# Substitutions in a nanobody against hydroxymethylphosphonate dioxygenase

Target, hydroxymethylphosphonate dioxygenase: MNEKIELSLCDVLSLSKTPGERVTSLFELMQDHGQSFYDESVTQLEHALQAAHLAKTSHATMEQITAALLHDIGHFLMDEHDEQNHFLAEDWQHETVGAQQLAPFFGKAVTEPIFLHVPAKRYLCSVNADYFNGLSRASQRSYELQGGLMTDAEIAEFEQNPFHHTAVLLRRWDDGAKVKGLKVPDLQEYHTEVESCLEHS

Starting nanobody, numbered sequentially like the target: QVQLVESGGGLVQAGGSLRLSCAASGSIFSLATMGWYRQAPGKQRELVATISSSGSTRYADSVKGRFTISRDNAKNTVYLQMNSLKPEDTAVYYCRHIEDTMFSYRSYWGQGTQVTVSS

Modelled complex:
Amino acid sequence: MNEKIELSLCDVLSLSKTPGERVTSLFELMQDHGQSFYDESVTQLEHALQAAHLAKTSHATMEQITAALLHDIGHFLMDEHDEQNHFLAEDWQHETVGAQQLAPFFGKAVTEPIFLHVPAKRYLCSVNADYFNGLSRASQRSYELQGGLMTDAEIAEFEQNPFHHTAVLLRRWDDGAKVKGLKVPDLQEYHTEVESCLEHS
Amino acid sequence: QVQLVESGGGLVQAGGSLRLSCAASGSIFSLATMGWYRQAPGKQRELVATISSSGSTRYADSVKGRFTISRDNAKNTVYLQMNSLKPEDTAVYYCRHIEDTMFSYRSYWGQGTQVTVSS
Repeated sequence: MNEKIELSLCDVLSLSKTPGERVTSLFELMQDHGQSFYDESVTQLEHALQAAHLAKTSHATMEQITAALLHDIGHFLMDEHDEQNHFLAEDWQHETVGAQQLAPFFGKAVTEPIFLHVPAKRYLCSVNADYFNGLSRASQRSYELQGGLMTDAEIAEFEQNPFHHTAVLLRRWDDGAKVKGLKVPDLQEYHTEVESCLEHS
Repeated sequence: QVQLVESGGGLVQAGGSLRLSCAASGSIFSLATMGWYRQAPGKQRELVATISSSGSTRYADSVKGRFTISRDNAKNTVYLQMNSLKPEDTAVYYCRHIEDTMFSYRSYWGQGTQVTVSS
């Protein structure tokens, strides 16, 4: 898993001297590596921006908005530019890579929802039968590859996590962030939220 | 401010039946997913059944074929019909109201009702 990471956030951000400079460097990374397609409708960067916009218009906290903006950062950091060679969704565990790479810089209110946002799909399918039927065919296939329905024990474990409510919200914003051609604010709109969530060092 | 009141619990012999009710107030009931959970002494609370706003259902494997969840939106009430009861069904049964939208995810729980199945 870790040997497939092309970029390390520690390496990318290591020369930044202030929190504001770290946000600028993170946003440059997202600009530079976010132009590949997420799906047939949007790029990786467009998907991230649409998720953050949904969080912001839902009156989410700064941590939740930051989590939405960064939830797929693992895809930005891994070797996924040649997507015709393999299907990368759940096989790469991008949510695990993303949460791990962000952990030196952000607290659990940002990183735990990101870690949980992929299991949240299985959870929602398991507790709300209509959720599965509302997923695209591609999302239904990724759900099945992720393990399908949760067992009763998996449901209980997910529900015990103090951030599972945020993970479900993030899952919903992620699901809604696939609108072709939708105009949303760019990265600079989120500079303050992301900077405020950076852990002091 | 969702309030949930369970009723219909009690003592029943193995093989018997009970019907649980949960009356909800303070919400738009027809839009909610409703659920029944149970917790036996010393055990984790576990999912028993859910019913979505459209009426689609999910059951735990241990109760499939014996329990039926239903809802009456006019009465803001969800039901659990429990047939062929076994001693291992003994638990406190909790009603859960789930508000799950693009903008909100909130769970509300009732106080619980005791079901005891004697051999």

The structures and effects described here are a model's predictions, plausible but not measured.

## Ser104→Thr

Ser104→Thr in CDR3 leaves predicted affinity essentially unchanged. Serine only grazes target Leu169, and threonine does the same, so the added methyl group appears to find little to pack against. The starting design remains the incumbent, the best so far.

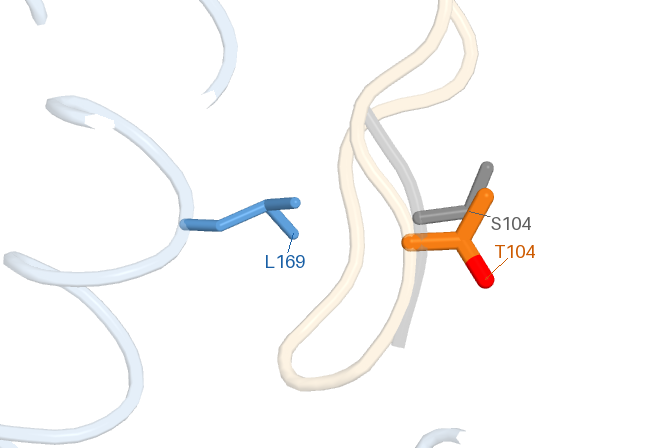
Ser104→Thr beside target Leu169, with the old side chain in gray, the new one in orange and target residues in blue. Dashes in these pictures mark polar contacts in a single prediction; the text counts only contacts that most of the models share.

## Ser56→Arg/Arg58→Glu/Tyr105→Leu

This design is expected to be a much weaker binder, and the model cannot place it reliably on the target. In the incumbent's CDR2, Ser56 hydrogen-bonds to target Asp130 and Arg58 to the backbone of target Ser126. In CDR3, Tyr105 hydrogen-bonds to target Tyr123 and lies against His165, Val168 and Leu169. The substitutions enlarge a small donor, reverse a charge and remove an aromatic ring, and any of these could be responsible.

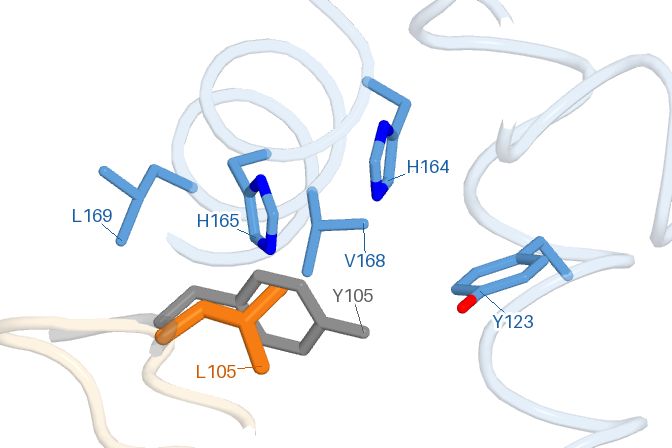
Tyr105→Leu with target Tyr123, His164, His165, Val168 and Leu169.

## Met102→Ile/Phe103→Glu/Ser104→Thr

With these three CDR3 substitutions, predicted affinity increases. The local contacts hardly change. Ile102, like methionine, rests against target Arg172 and Trp173 and keeps a backbone hydrogen bond to Trp173. Glu103 takes the place of phenylalanine against target Ser58, and Thr104 still only brushes Leu169.

Farther away, binder Arg58 now hydrogen-bonds to the backbone of target Met150 and forms a salt bridge with Asp152. A small shift in docking may therefore contribute, but no single substitution can be credited. All three are carried forward in the new incumbent.

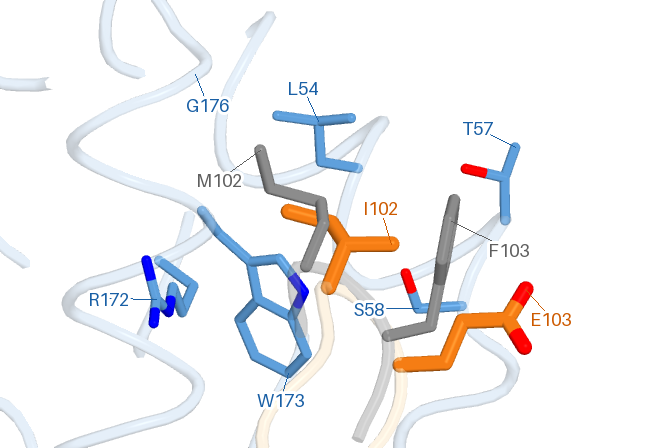
Met102→Ile and Phe103→Glu with target Leu54, Thr57, Ser58, Arg172, Trp173 and Gly176.

## Ser107→Gln

Ser107→Gln in CDR3 comes out behind in the prediction. Serine hydrogen-bonds to target His165, whereas the longer glutamine bonds to His164. Binder Arg58 meanwhile loses its links to target Met150 and Asp152, and framework Glu46 ends up near the like charge of Asp152. Exchanging one hydrogen bond for another seems to offer too little to offset this rearrangement, despite some new CDR2 packing on target Ala129 and Asp130.

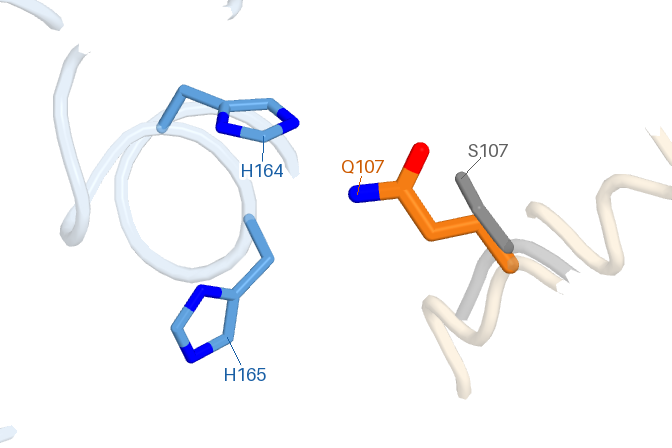
Ser107→Gln with target His164 and His165.

## Ser52→Thr/Asp100→Tyr/Tyr105→Asn

Predicted affinity decreases sharply for this combination, and no dependable pose emerges. In the incumbent, Ser52 in CDR2 hydrogen-bonds to target Asp130, Asp100 in CDR3 forms a salt bridge with target Arg172, and Tyr105 covers target His165, Val168 and Leu169. Threonine keeps a hydroxyl, but tyrosine at 100 removes the negative charge, and asparagine at 105 offers little nonpolar surface. Their separate costs cannot be resolved.

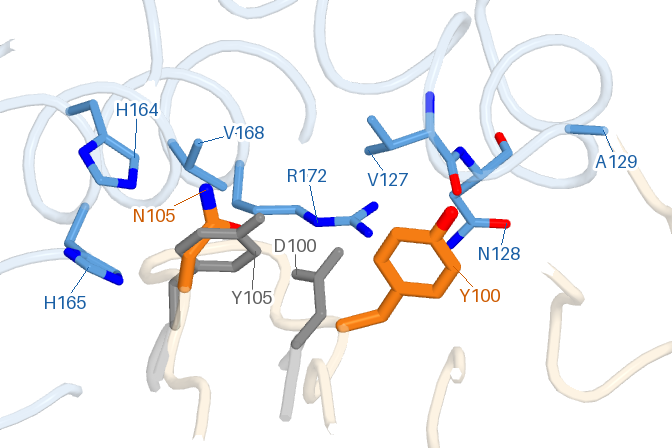
Asp100→Tyr and Tyr105→Asn, laid onto the incumbent's pose, with target Val127, Asn128, Ala129, His164, His165, Val168 and Arg172.

## Arg96→Leu

Arg96→Leu, at the base of CDR3, is expected to give a weaker binder. Arginine forms a salt bridge with target Glu159 and a hydrogen bond to Tyr123, while the shorter, uncharged leucine makes no lasting contact. Binder Arg58 also loses its hold on target Met150 and Asp152. The likely lesson is that Glu159 is best met by a long, positively charged side chain.

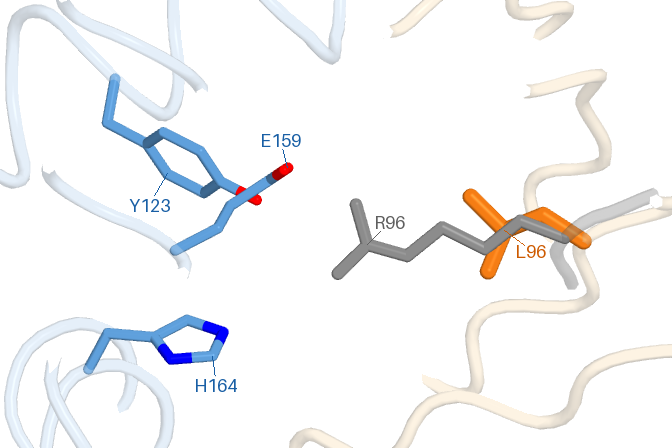
Arg96→Leu with target Tyr123, Glu159 and His164.

## Ser54→Lys

The prediction puts Ser54→Lys in CDR2 about level with the incumbent, which is retained. Serine's hydrogen bond to target Asp130 gives way to simple packing by lysine, with no salt bridge. Placing opposite charges near each other does not ensure that they pair, and binder Ser52 and Ser56 may already satisfy this carboxylate.

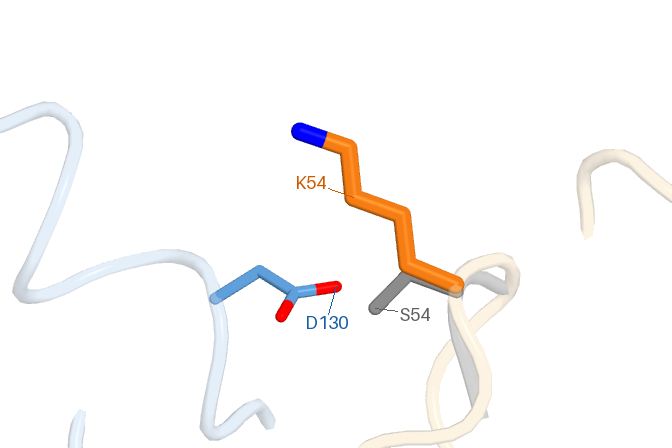
Ser54→Lys with target Asp130.

## Ser54→Arg/Glu103→Leu/Tyr105→Trp

This design falls far behind in the prediction. Arg54 lies against target Asp130 without serine's hydrogen bond. Leu103 only skims target Leu54, Ser58 and Leu169, where glutamate sat against Ser58. Trp105 keeps tyrosine's packing partners and also reaches target Tyr123 and Leu124.

However, binder Ile102 no longer packs against target Arg172 and Trp173, and binder Ser107 loses its bond to His165. The larger ring may displace the rest of CDR3, although the design does not isolate that effect.

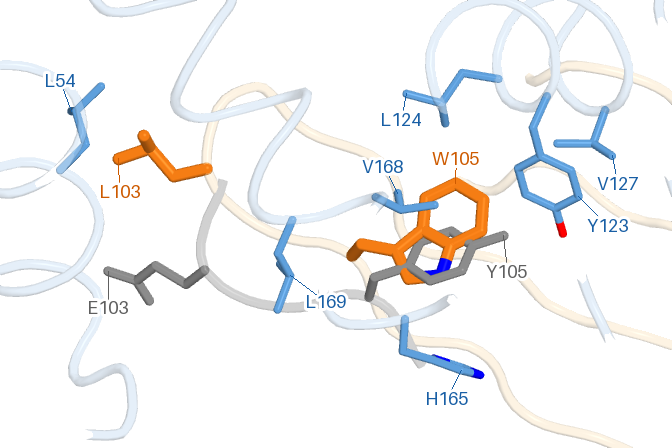
Glu103→Leu and Tyr105→Trp with target Leu54, Tyr123, Leu124, Val127, His165, Val168 and Leu169.

## Tyr105→Arg

Tyr105→Arg alone makes for a much weaker predicted binder, whose position on the target is uncertain. The tyrosine ring lies on a largely nonpolar helical patch formed by target His165, Val168 and Leu169. Arginine would bring a flexible, charged group there, with a high cost for shedding its water. The result suggests that Tyr105 is an anchor, consistent with the large predicted losses in the combinations that put leucine, asparagine or tryptophan here.

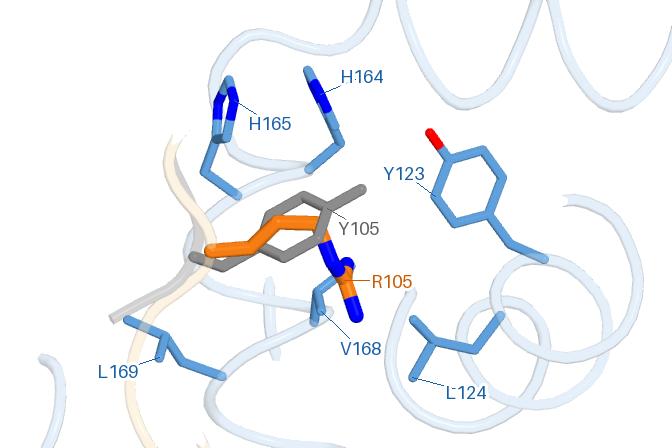
Tyr105→Arg, laid onto the incumbent's pose, with target Tyr123, Leu124, His164, His165, Val168 and Leu169.

## Arg58→Tyr

Predicted affinity decreases with Arg58→Tyr in CDR2. Tyrosine settles against target Ser126, giving up arginine's hydrogen bond to the Met150 backbone and its salt bridge with Asp152. Binder Glu46 now sits close to Asp152, and binder Ser107 loses its bond to target His165. A neutral ring apparently cannot replace a long, positively charged donor beside these acidic groups.

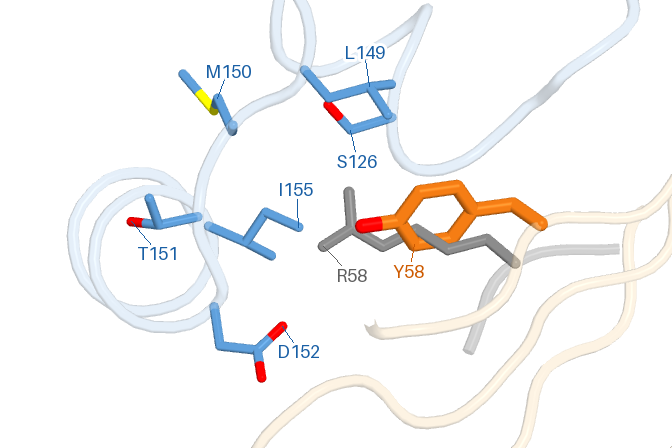
Arg58→Tyr with target Ser126, Leu149, Met150, Thr151, Asp152 and Ile155.

## Glu103→His

Glu103→His makes no appreciable difference to predicted affinity and is not kept. Histidine packs against target Ser58, as glutamate does, and adds a hydrogen bond to it. Next door, binder Ile102 trades its packing on target Arg172 and Trp173 for contact with Leu54. The gains and losses may cancel, or this end of the loop may simply tolerate several arrangements.

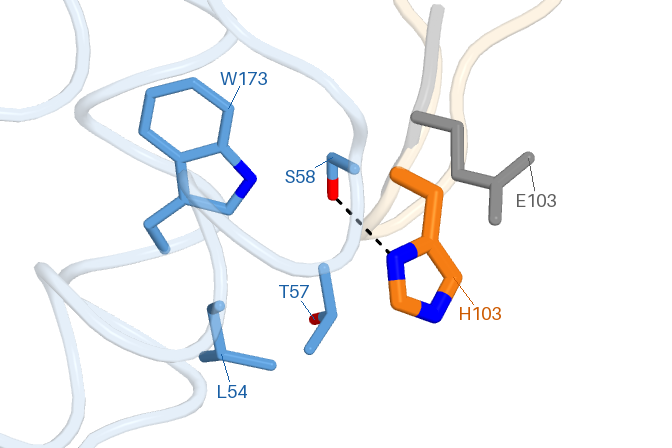
Glu103→His with target Leu54, Thr57, Ser58 and Trp173.

## Arg58→Ile/Glu103→Phe/Thr104→Glu

Together these substitutions yield a design expected to be a weaker binder. Ile58 lies along target Ser126, Val127, Asn128 and Ala129, but cannot make arginine's polar contacts with Met150 and Asp152. Phe103 stays against target Ser58, and Glu104, like threonine, scarcely reaches Leu169. Binder Ile102 gains a backbone hydrogen bond to target Ser58 while losing its packing on Arg172 and Trp173. Removing Arg58 is a plausible cause, given the tyrosine result, but the other substitutions may share in the loss.

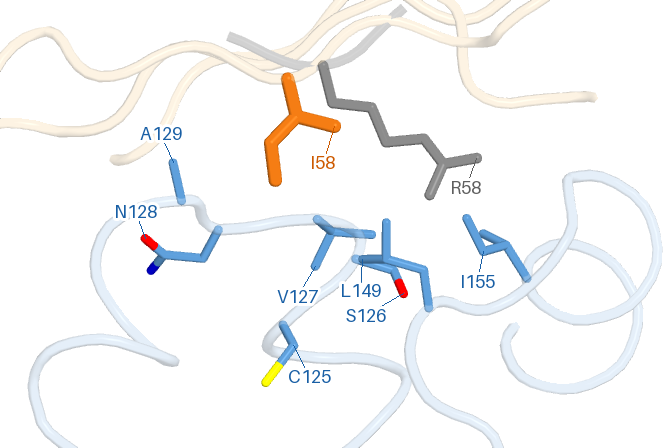
Arg58→Ile with target Cys125, Ser126, Val127, Asn128, Ala129, Leu149 and Ile155.

## Glu103→Ser

With Glu103→Ser, predicted affinity holds roughly steady, and the incumbent stands. The small serine still touches target Ser58. Since glutamate, histidine and serine perform alike, neither a negative charge nor a particular length seems necessary at binder position 103.

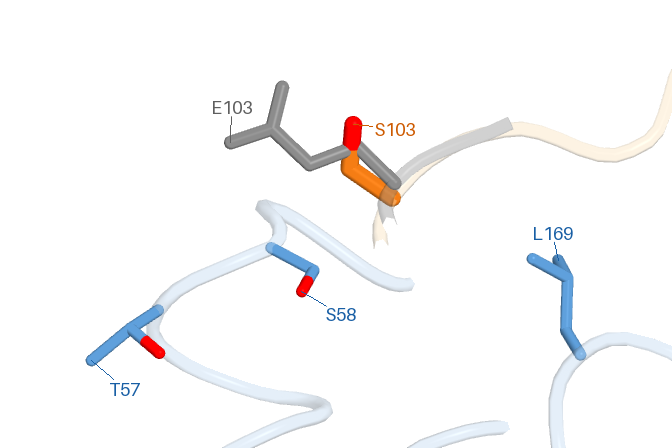
Glu103→Ser with target Thr57, Ser58 and Leu169.

## Thr33→Val

Thr33→Val in CDR1 comes out ahead in the prediction. Threonine makes only glancing contact with target Val127 and Asn128, whereas valine packs against Asn128. The two side chains have nearly the same shape, with a methyl group replacing the hydroxyl. Removing a polar group that has no bonding partner on the target probably makes close contact less costly. Val33 joins the incumbent.

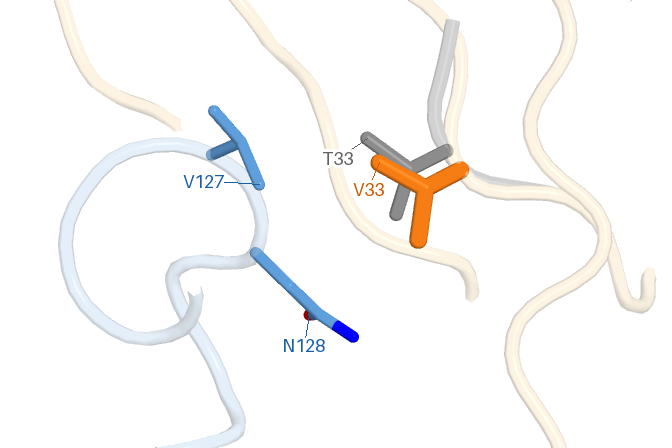
Thr33→Val with target Val127 and Asn128.

## Ser107→Tyr

Predicted affinity increases with Ser107→Tyr. In the incumbent, serine now makes only marginal contact with target His165. Tyrosine both hydrogen-bonds to target His164 and packs against it. Glutamine also bonded to His164 yet came out behind, which suggests that the ring's packing makes the difference.

The wider interface adjusts as well. Framework Glu46 touches target Asp152, the backbone of binder Leu47 hydrogen-bonds to that aspartate, and binder Ser56 meets target Ala129. Hydrogen bonds from binder Tyr37 to Glu159, Arg58 to Met150 and Arg96 to Tyr123 disappear. This design becomes the incumbent.

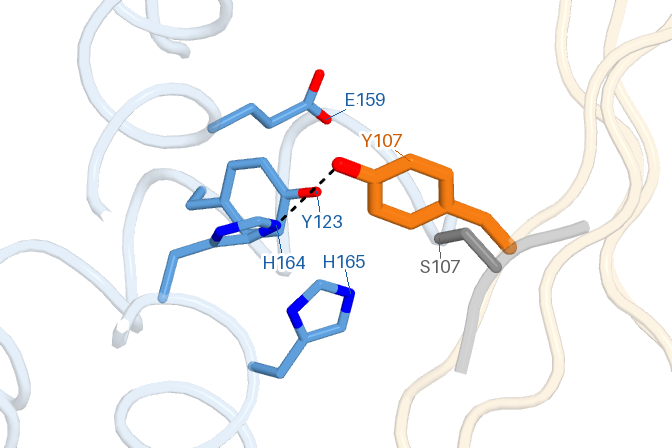
Ser107→Tyr with target Tyr123, Glu159, His164 and His165.

## Tyr107→Pro

Tyr107→Pro is expected to be a far weaker binder. Proline touches target His165 but loses both the hydrogen bond and the packing with His164. The contacts of binder Glu46 and Leu47 with target Asp152 also go, as does that of binder Arg58 with Leu149. Restored contacts from binder Tyr37 to Glu159 and Thr50 to Val127 do not compensate. Besides lacking tyrosine's reach, proline restricts the backbone and may distort the end of CDR3.

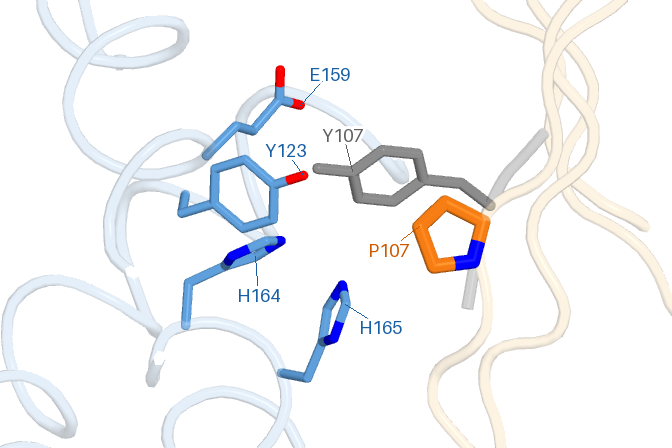
Tyr107→Pro with target Tyr123, Glu159, His164 and His165.

## What the target asks of a binder

The best design carries Thr33→Val/Met102→Ile/Phe103→Glu/Ser104→Thr/Ser107→Tyr. It comes out far ahead of the starting nanobody in the prediction, with a confidently modelled interface.

Its sequence: QVQLVESGGGLVQAGGSLRLSCAASGSIFSLAVMGWYRQAPGKQRELVATISSSGSTRYADSVKGRFTISRDNAKNTVYLQMNSLKPEDTAVYYCRHIEDTIETYRYYWGQGTQVTVSS

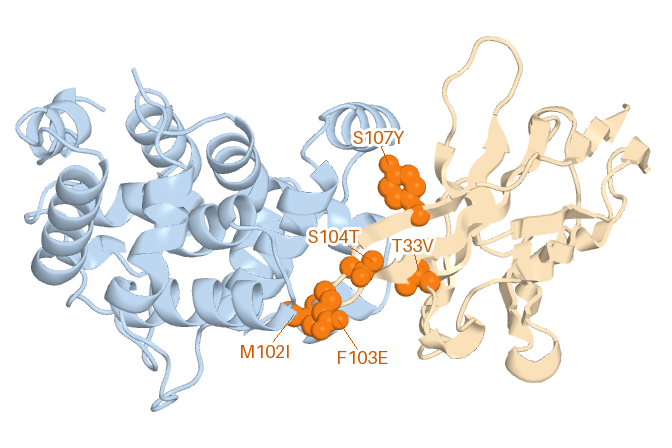
The final complex, with the target in pale blue, the binder in pale orange and side chains that differ from the start as orange spheres.

The predictions favor two tyrosines in CDR3. Binder Tyr105 covers target Tyr123, Val168 and Leu169 and hydrogen-bonds to Tyr123, while Tyr107 combines packing and a hydrogen bond at target His164. In CDR1, they favor a small nonpolar valine at 33 against target Asn128.

Around these, the predictions favor keeping arginine at binder position 96, paired with target Glu159, and at 58, which in this design bonds to the Cys125 backbone and lies against Ala129 and Leu149. The modelled interface also uses binder Asp100 opposite target Arg172, Ile102 against Arg172 and Trp173, and serines at 52, 54 and 56 around Asp130, although of these only Ser54 is varied alone. Binder positions 54, 103 and 104 accept the single substitutions tried with little predicted effect.

The changes to avoid, on these predictions, are replacing Tyr105, putting glutamine or proline at 107, and trading either arginine for an uncharged side chain, even one that adds packing.